# A minibinder against the molybdopterin synthase sulfur carrier subunit

An arginine sits beside a patch of phenylalanines at the binding site of the molybdopterin synthase sulfur carrier subunit from Nitrosomonadales, the target of this 94-residue helical minibinder. No binding measurements are involved, and all structures and effects are predictions.

Target sequence: MQIKILYFGRPSENLKLSDEMVEVPSDISTLSELLAWLRLRGDNWAQELTEARVRCAINQEFSAWTAEIRDKDEVALFSPISGG

Starting binder: SRVERIARKLLRYVRRKYGEKAEDYFELILNILLGLGLLEELAEEEIGDIDVDEITDEQAEELFMRFLREALKQRGEMPRFARRLYEAVEEARQ

Predicted starting complex, target first:
């Protein structure tokens, strides 16, 4: 399936990427699985993209990590504002 | 940082006044404004050097509305999320 991933805030800055179109492997069906798959890209991806630090939305609706992704979905990933 | 403390205070204000849905969308918008370097600039213009602990509800509302208006003017995906924030605010007012 093909989806668009949007990165905002710290993930966008540290991964140096604002968006991308991806062909998602057929055995990935949830946001949690998508995140795990993105983390495999490298150390900076694994550091930035954790369920504890990142929030997600599908098509501008905030979603749980157990939510299913579908073909042509638009997935937003961003970190909350954190205090020191 | 001072800008992060301002952001947290505004998030608490928005949650209290407009609810969790509005807070969620506003946090996304604040993330984008921070990444663009606009968060500190706009806060300075609206409240200057005021102590963050002394920001009033009236000042918080003015700053929130300034950020919302700015987000609606931006390019890219931010206006789409800003419209969702506006809808959440209007829903909470009803």
């Amino acid at each position: 399936m093909q989806i668009k991933i949007l990165y905002f805030g710290r993930p966008s800055e540290n991964l140096k990427l604002s968006d991308e179109m991806v062909e998602v492997p057929s055995d990935i069906s949830t946001l949690s699985e998508l995140l795990a798959w993105l983390r495999l890209r490298g150390d900076n991806w694994a550091q930035e993209l954790t369920e504890a630090r990142v929030r997600c939305a599908i098509n501008q609706e905030f979603s749980a990590w157990t939510a299913e992704i579908r073909d042509k979905d638009e997935v937003a990933l961003f970190s909350p504002i954190s205090g020191g | 940082s001072r800008v992060e403390r301002i952001a947290r205070k505004l998030l608490r204000y928005v949650r209290r006044k407009y609810g969790e849905k509005a807070e969620d969308y506003f946090e996304l918008i604040l993330n984008i404004l921070l990444g663009l370097g606009l968060l500190e600039e706009l806060a300075e213009e609206e409240i200057g050097d005021i102590d963050v602990d002394e920001i009033t509800d009236e000042q918080a509302e003015e700053l929130f509305m300034r950020f919302l208006r700015e987000a609606l003017k931006q390019r890219g995906e931010m206006p789409r999320f800003a419209r969702r924030l506006y809808e959440a605010v209007e829903e909470a007012r009803q």

Binder helix 2 crosses target Arg55, Phe8, Phe62 and Phe78, while helix 5 lies against target Phe8 and Gln60. All changes are to the binder, and each variant is built on and compared with the working design, the best one so far.

## The contact faces of helices 2 and 5

Swap in Arg8→Thr + Asp24→Trp + Arg80→Asn and predicted binding ends up far weaker, with no reliable placement on the target. The changes remove two salt bridges, from Asp24 to target Arg55 and from Arg80 to target Glu74, and either loss could contribute.

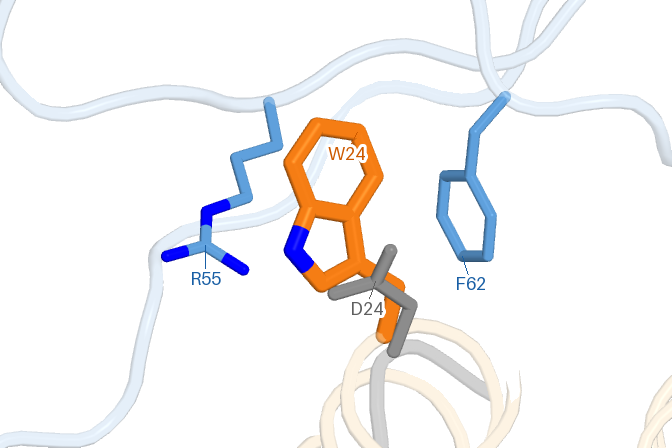
Asp24→Trp, with the old side chain gray, the new one orange, and target Arg55 and Phe62 blue. In every panel, a dashed line is a polar contact in that particular model; the text follows the consensus of the predictions, so the two can differ.

For the Glu27→Asp + Phe81→Trp variant, predicted affinity rises, and this becomes the working design. The shorter Asp27 gives up a salt bridge to target Arg55 but gains packing against target Phe78 and a hydrogen bond to target Ser82. The larger Trp81 ring keeps target Phe8 and Gln60 and also reaches target Ala57, Phe62 and Ala76. Either change could account for the gain.

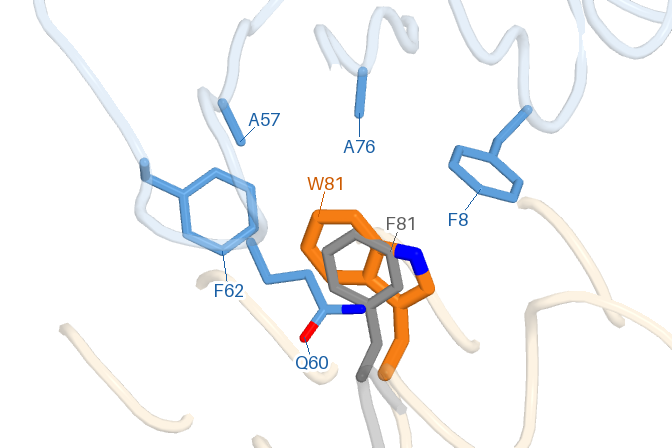
Phe81→Trp among target Phe8, Ala57, Gln60, Phe62 and Ala76.

Once Asp24→Thr + Asp27→Arg + Gly35→Ala is introduced, modelled binding becomes much weaker, and no dependable complex emerges. Removing two acids and adding a positive charge near target Arg55 plausibly turns attraction into repulsion.

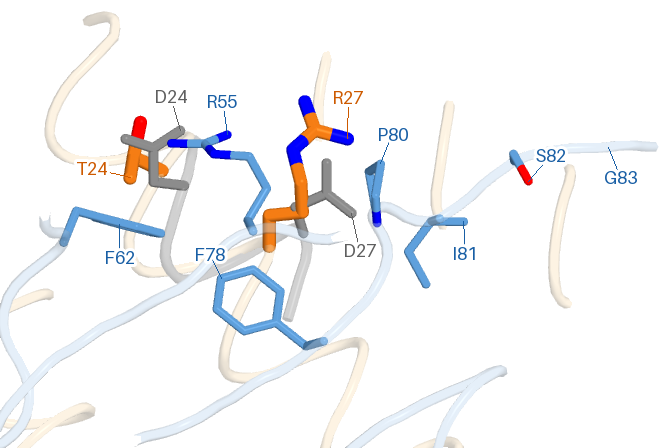
Asp27→Arg and Asp24→Thr near target Arg55, Phe62, Phe78 and Ser82.

With Glu4→Gln + Leu11→Phe + Arg84→Thr, the binder ends up far weaker in prediction, its position unresolved. Threonine cannot reproduce the Arg84 salt bridge to target Glu61, and Phe11 may crowd target Ser82, where leucine rests.

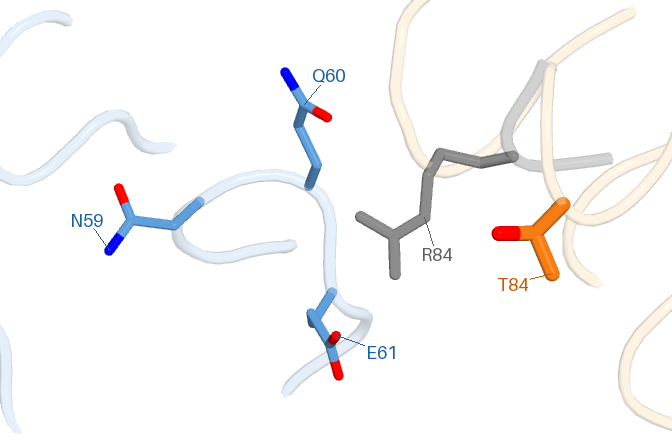
Arg84→Thr beside target Asn59, Gln60 and Glu61.

For Asp24→Phe + Ile32→Phe + Arg84→Thr, computed affinity falls sharply, and the bound arrangement is uncertain. The salt-bridge partners of target Arg55 and Glu61 both disappear, and extra aromatic surface near target Phe62 and Phe8 apparently fails to compensate.

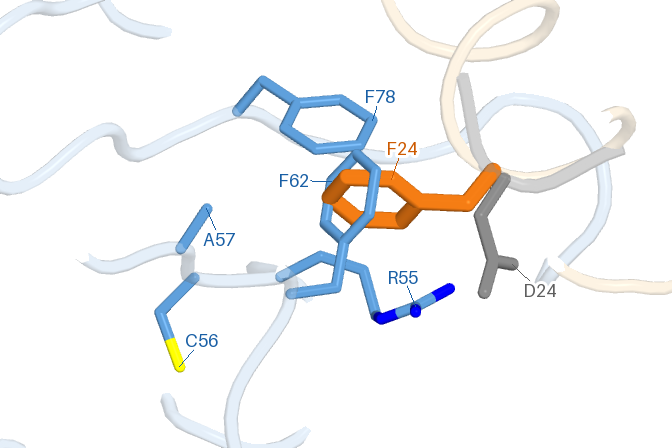
Asp24→Phe, overlaid on the earlier design's pose, with target Arg55, Phe62 and Phe78.

Once Asp27→Glu + Glu77→Pro + Trp81→Phe is in place, predicted binding weakens. Glu27 regains target Arg55 but loses target Phe78 and Ser82, while Phe81 reaches only target Phe8 and Gln60. This supports the value of the Asp27 and Trp81 pair, although proline may also strain helix 5.

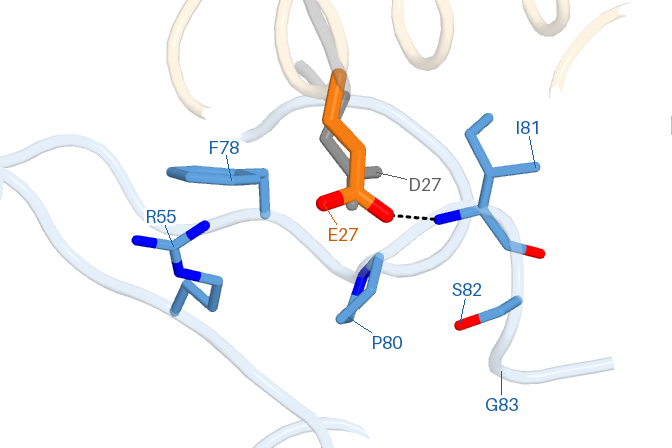
Asp27→Glu with target Arg55, Phe78, Pro80, Ile81 and Ser82.

## The strand edge and the Ile81 segment of the target

Swap in Ala7→Glu + Arg8→Ile + Glu77→Tyr and the binder is predicted to bind much like the working design, which is retained. Tyr77 removes a like-charge pairing with target Glu74 and hydrogen bonds to target Lys4, but leaves target Phe8. Position 8 loses its contact with target Ile81, so gains and losses may cancel.

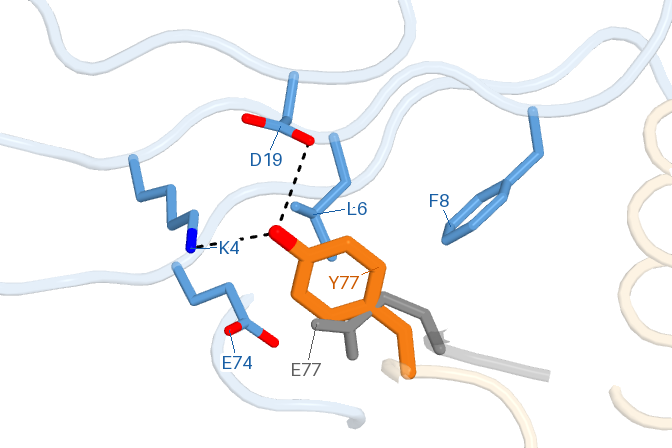
Glu77→Tyr near target Lys4, Leu6, Phe8 and Glu74.

For the Tyr25→Leu + Asp27→Leu + Leu28→Val variant, expected affinity drops steeply. Leucine side chains cannot supply the hydrogen bonds from Tyr25 to the target Gln60 backbone or from Asp27 to target Ile81 and Ser82. The shorter Val28 also loses target Phe8, so both polar anchoring and packing probably suffer.

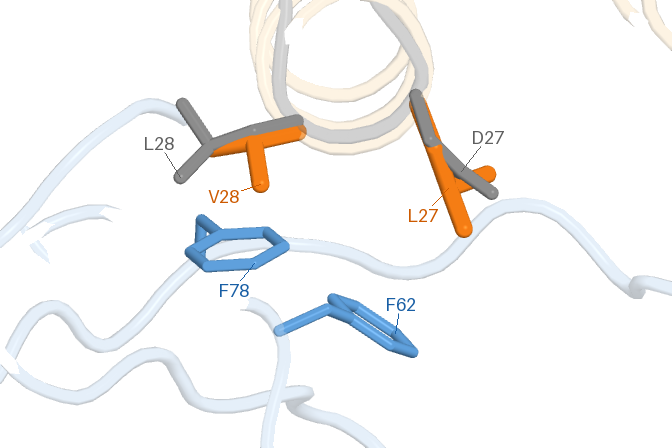
Asp27→Leu and Leu28→Val by target Phe62 and Phe78, with the old binder overlaid on the new pose.

Once Ala7→Ile + Leu11→Ser + Asp27→Ser is introduced, modelled binding becomes weaker. Positions 7 and 11 lose steady contact with target Ile81 and Ser82. Ser27 only grazes that segment and makes none of aspartate's hydrogen bonds, suggesting that polarity alone is insufficient.

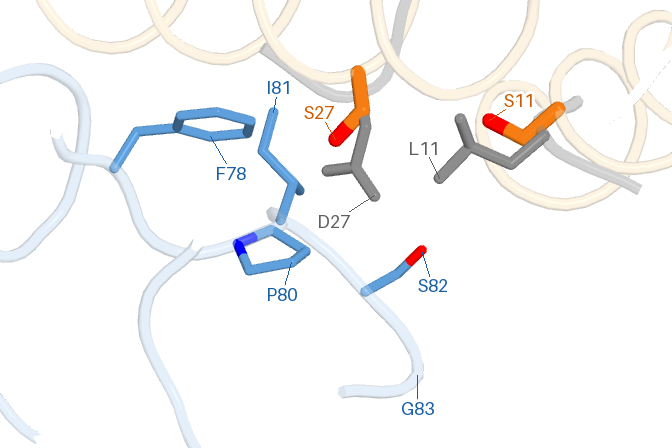
Asp27→Ser and Leu11→Ser beside target Phe78, Pro80, Ile81 and Ser82.

With Arg8→Lys + Glu23→Arg + Glu77→Leu, predicted binding ends up about level, and the changes are not kept. Lys8 preserves packing against target Ile81, Arg23 brushes target Ser82, and Leu77 holds target Leu6 but not target Phe8. Removing the charge near target Glu74 again brings no evident benefit.

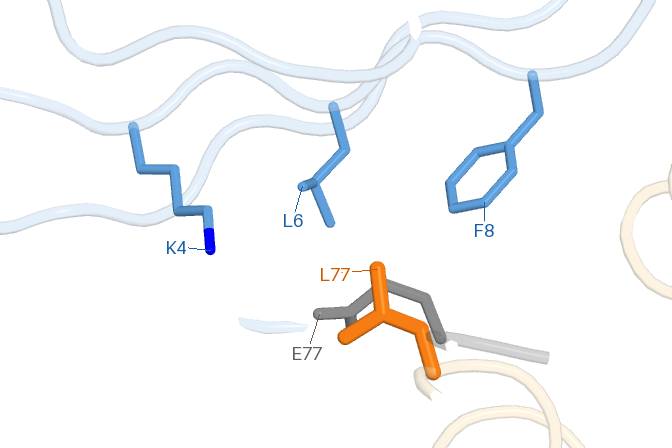
Glu77→Leu with target Lys4, Leu6 and Phe8.

## The interface helices and their supporting scaffold

For Ile50→Glu + Ala60→Leu + Pro79→Gln, computed affinity rises, and all three changes enter the working design. These positions, in a loop, helix 4 and helix 5, have no steady target contact before or after. Elsewhere, Ala7 loses target Ile81 and Trp81 loses target Ala57, so the contacts do not explain the gain.

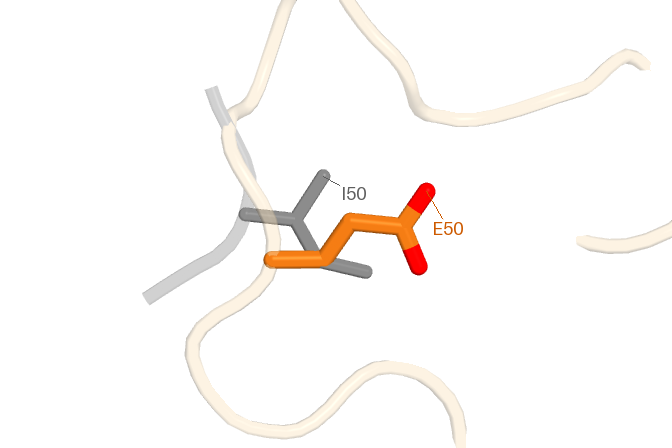
Ile50→Glu, with no target residue close enough to draw.

Once Glu23→Lys + Asp24→Val + Tyr25→Ala is introduced, predicted binding becomes far weaker, without a trustworthy docking position. Valine cannot pair with target Arg55, and alanine lacks the ring and hydroxyl with which Tyr25 engages target Phe62 and Gln60.

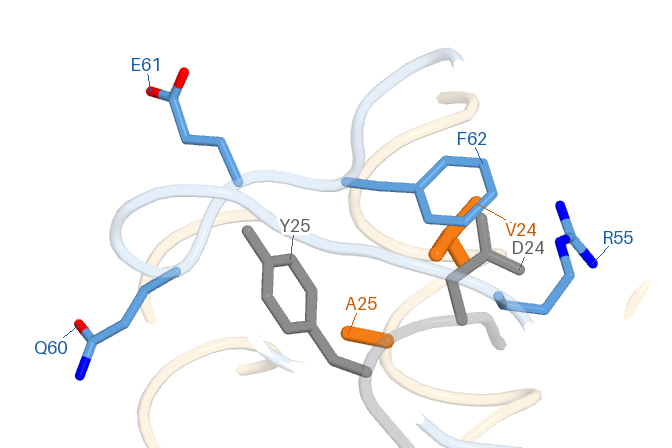
Asp24→Val and Tyr25→Ala near target Arg55, Gln60, Glu61 and Phe62.

Swap in Leu34→Glu + Asp51→Glu and the binder is expected to end up weaker. Neither original residue contacts the target steadily. Glu34, in helix 3, skims target Glu13, so charge repulsion is possible, but the contacts offer no firm explanation.

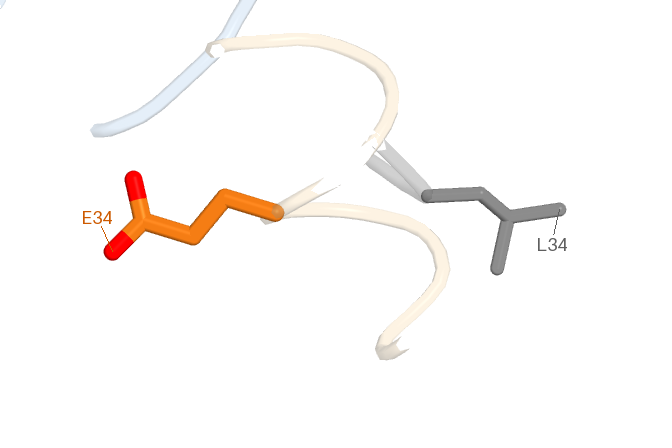
Leu34→Glu, with the old binder overlaid on the new pose and no target residue within drawing range.

For the Leu30→Ile + Asn31→Tyr + Arg84→Leu variant, predicted affinity falls heavily, and the complex is poorly defined. Asn31 fits against target Phe8, Gly9 and Phe78 and hydrogen bonds to the target Ser79 backbone, a space probably too tight for tyrosine. Leu84 also forfeits the salt bridge to target Glu61.

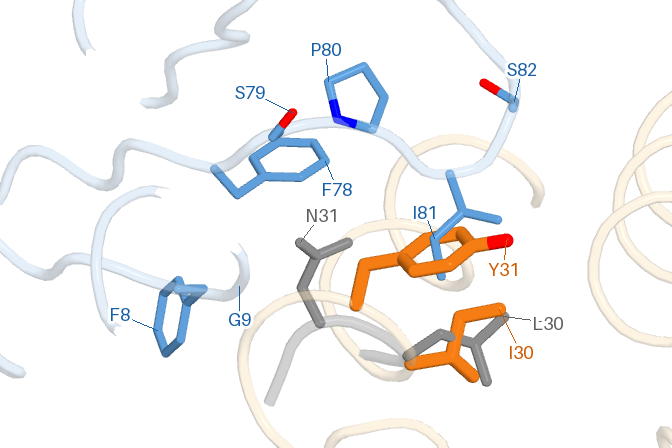
Asn31→Tyr and Leu30→Ile, overlaid on the earlier design's pose, with target Phe8, Gly9, Ser79 and Ile81.

## In and around the arginine and aromatic patch

Once Glu23→Lys + Asp24→Val + Leu36→Lys is in place, modelled binding becomes much weaker. Val24 still touches target Phe62 but has no salt bridge to target Arg55, and Lys36 loses leucine's packing against target Ile81. New hydrogen bonds from Lys23 to target Ser82 and Arg80 to target Gln60 apparently cannot offset this.

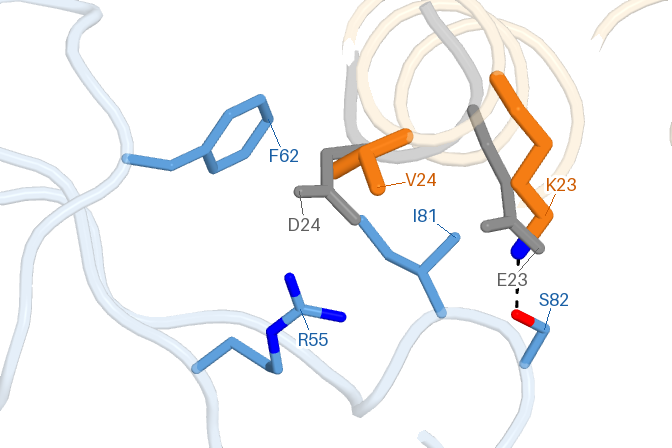
Asp24→Val and Glu23→Lys with target Arg55, Phe62, Ile81 and Ser82.

With Asp24→Met + Asp27→Arg + Ile32→Val, computed binding ends up far weaker. Met24 and Val32 maintain contact with target Phe62 and Phe8, respectively. The likelier costs are the missing salt bridge to target Arg55 and the loss of Asp27's hydrogen bonds to target Ile81 and Ser82.

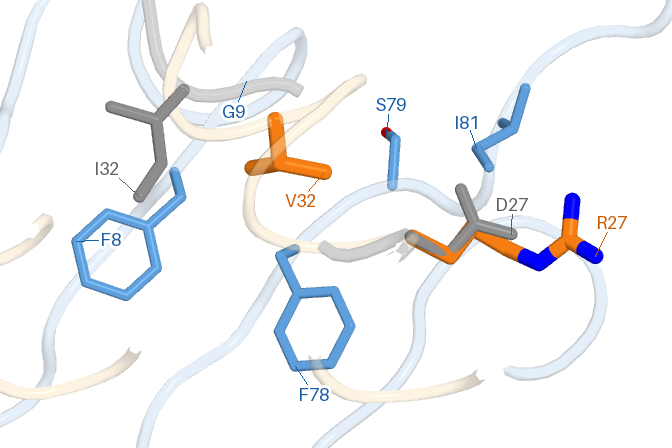
Ile32→Val and Asp27→Arg near target Phe8, Phe78 and Ile81, with the old binder overlaid on the new pose.

For Asp24→Tyr + Leu28→Met + Arg84→Ala, predicted affinity falls sharply. Tyr24 loses target Arg55, Met28 loses target Phe62, and Ala84 reaches neither target Gln60 nor target Glu61. Asp27 takes over the salt bridge to target Arg55, but that does not rescue the variant.

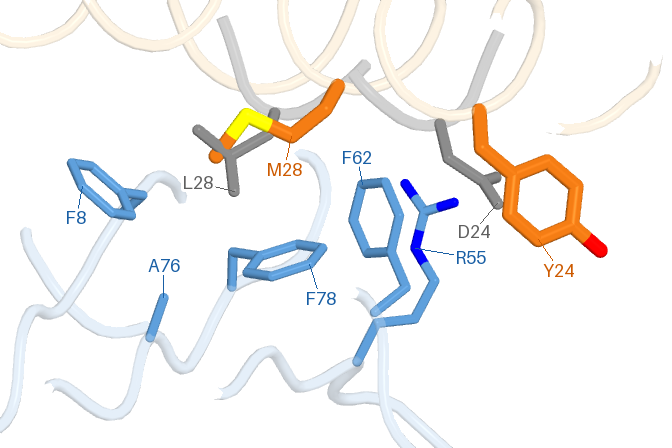
Leu28→Met and Asp24→Tyr among target Phe8, Arg55, Phe62 and Phe78.

Once Leu28→Trp + Asn31→Leu + Glu77→Ile is introduced, expected binding becomes far weaker, with no convincing bound structure. Leu28 nestles among target Phe8, Phe62 and Phe78, where tryptophan may be too bulky. Leu31 lacks the side-chain amide that bonds to the target Ser79 backbone.

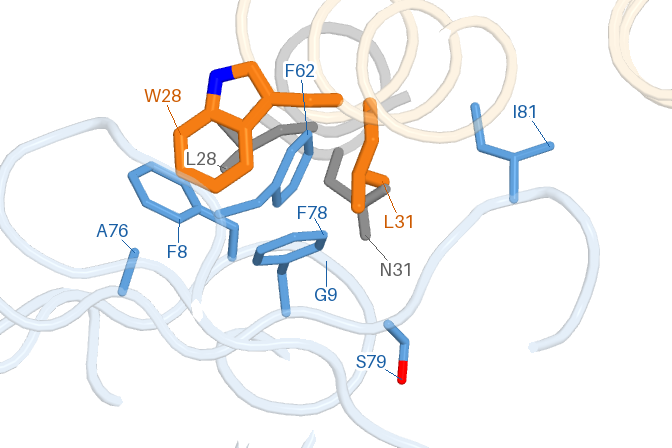
Asn31→Leu and Leu28→Trp with target Phe8, Gly9, Phe62, Phe78 and Ser79.

Swap in Leu33→Glu + Met65→Gln + Glu87→Arg and predicted binding ends up stronger, so these changes are kept. The positions lie in a loop, helix 4 and helix 5, with no steady target contact in either form. Arg80 gains a hydrogen bond to target Gln60, suggesting an indirect effect that cannot be assigned to one change.

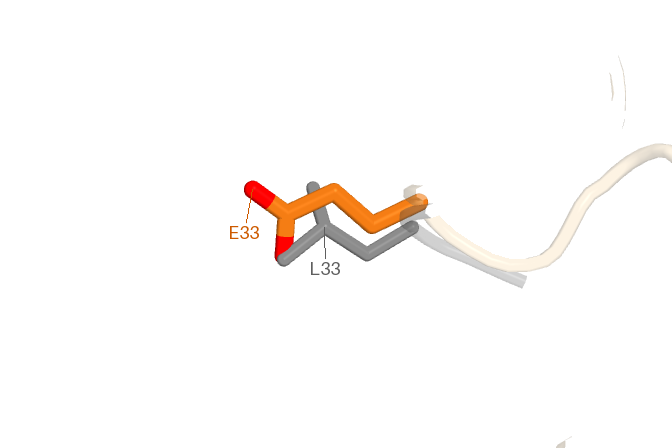
Leu33→Glu, with no target residue near enough to show.

## The interface as a whole

This last variant is the best overall and is predicted to bind far better than the starting binder. It carries Glu27→Asp + Phe81→Trp at the interface and Leu33→Glu + Ile50→Glu + Ala60→Leu + Met65→Gln + Pro79→Gln + Glu87→Arg outside it.

Final binder: SRVERIARKLLRYVRRKYGEKAEDYFDLILNIELGLGLLEELAEEEIGDEDVDEITDEQLEELFQRFLREALKQRGEMQRWARRLYRAVEEARQ

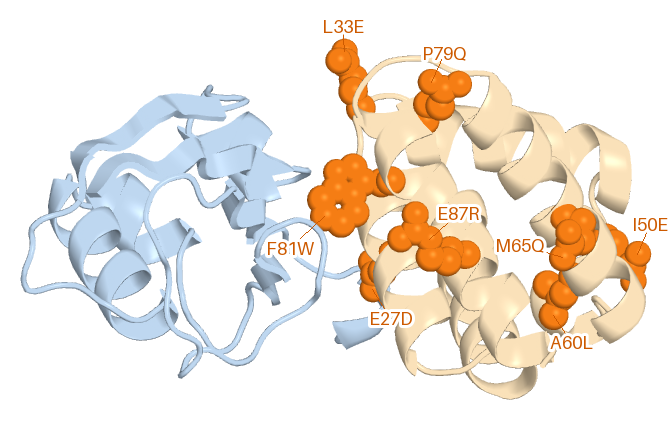
The final complex, with the target pale blue, the binder pale orange, and side chains that differ from the start as orange spheres.

The predictions favor a hydrophobic center ringed by well-placed polar groups. A medium-sized aliphatic residue, Leu28, fills the target's phenylalanine patch, flanked by Ile32 and the broad rings of Tyr25 and Trp81. Leu11, Leu30 and Leu36 surround target Ile81. Short polar side chains anchor helix 2: Asp24 pairs with target Arg55, while Asp27 and Asn31 hydrogen bond to the target backbone. On helix 5, the long, basic Arg80 and Arg84 pair with target Glu74 and Glu61, respectively, and both hydrogen bond to target Gln60.

The predictions disfavor removing the charge at binder position 24 or 84, replacing Asp27, or putting bulky rings at 28 or 31. Binder position 77 appears more tolerant, accepting tyrosine or leucine, and changes outside the interface can help or hurt. Because every variant combines changes, these preferences remain inferences about the individual positions.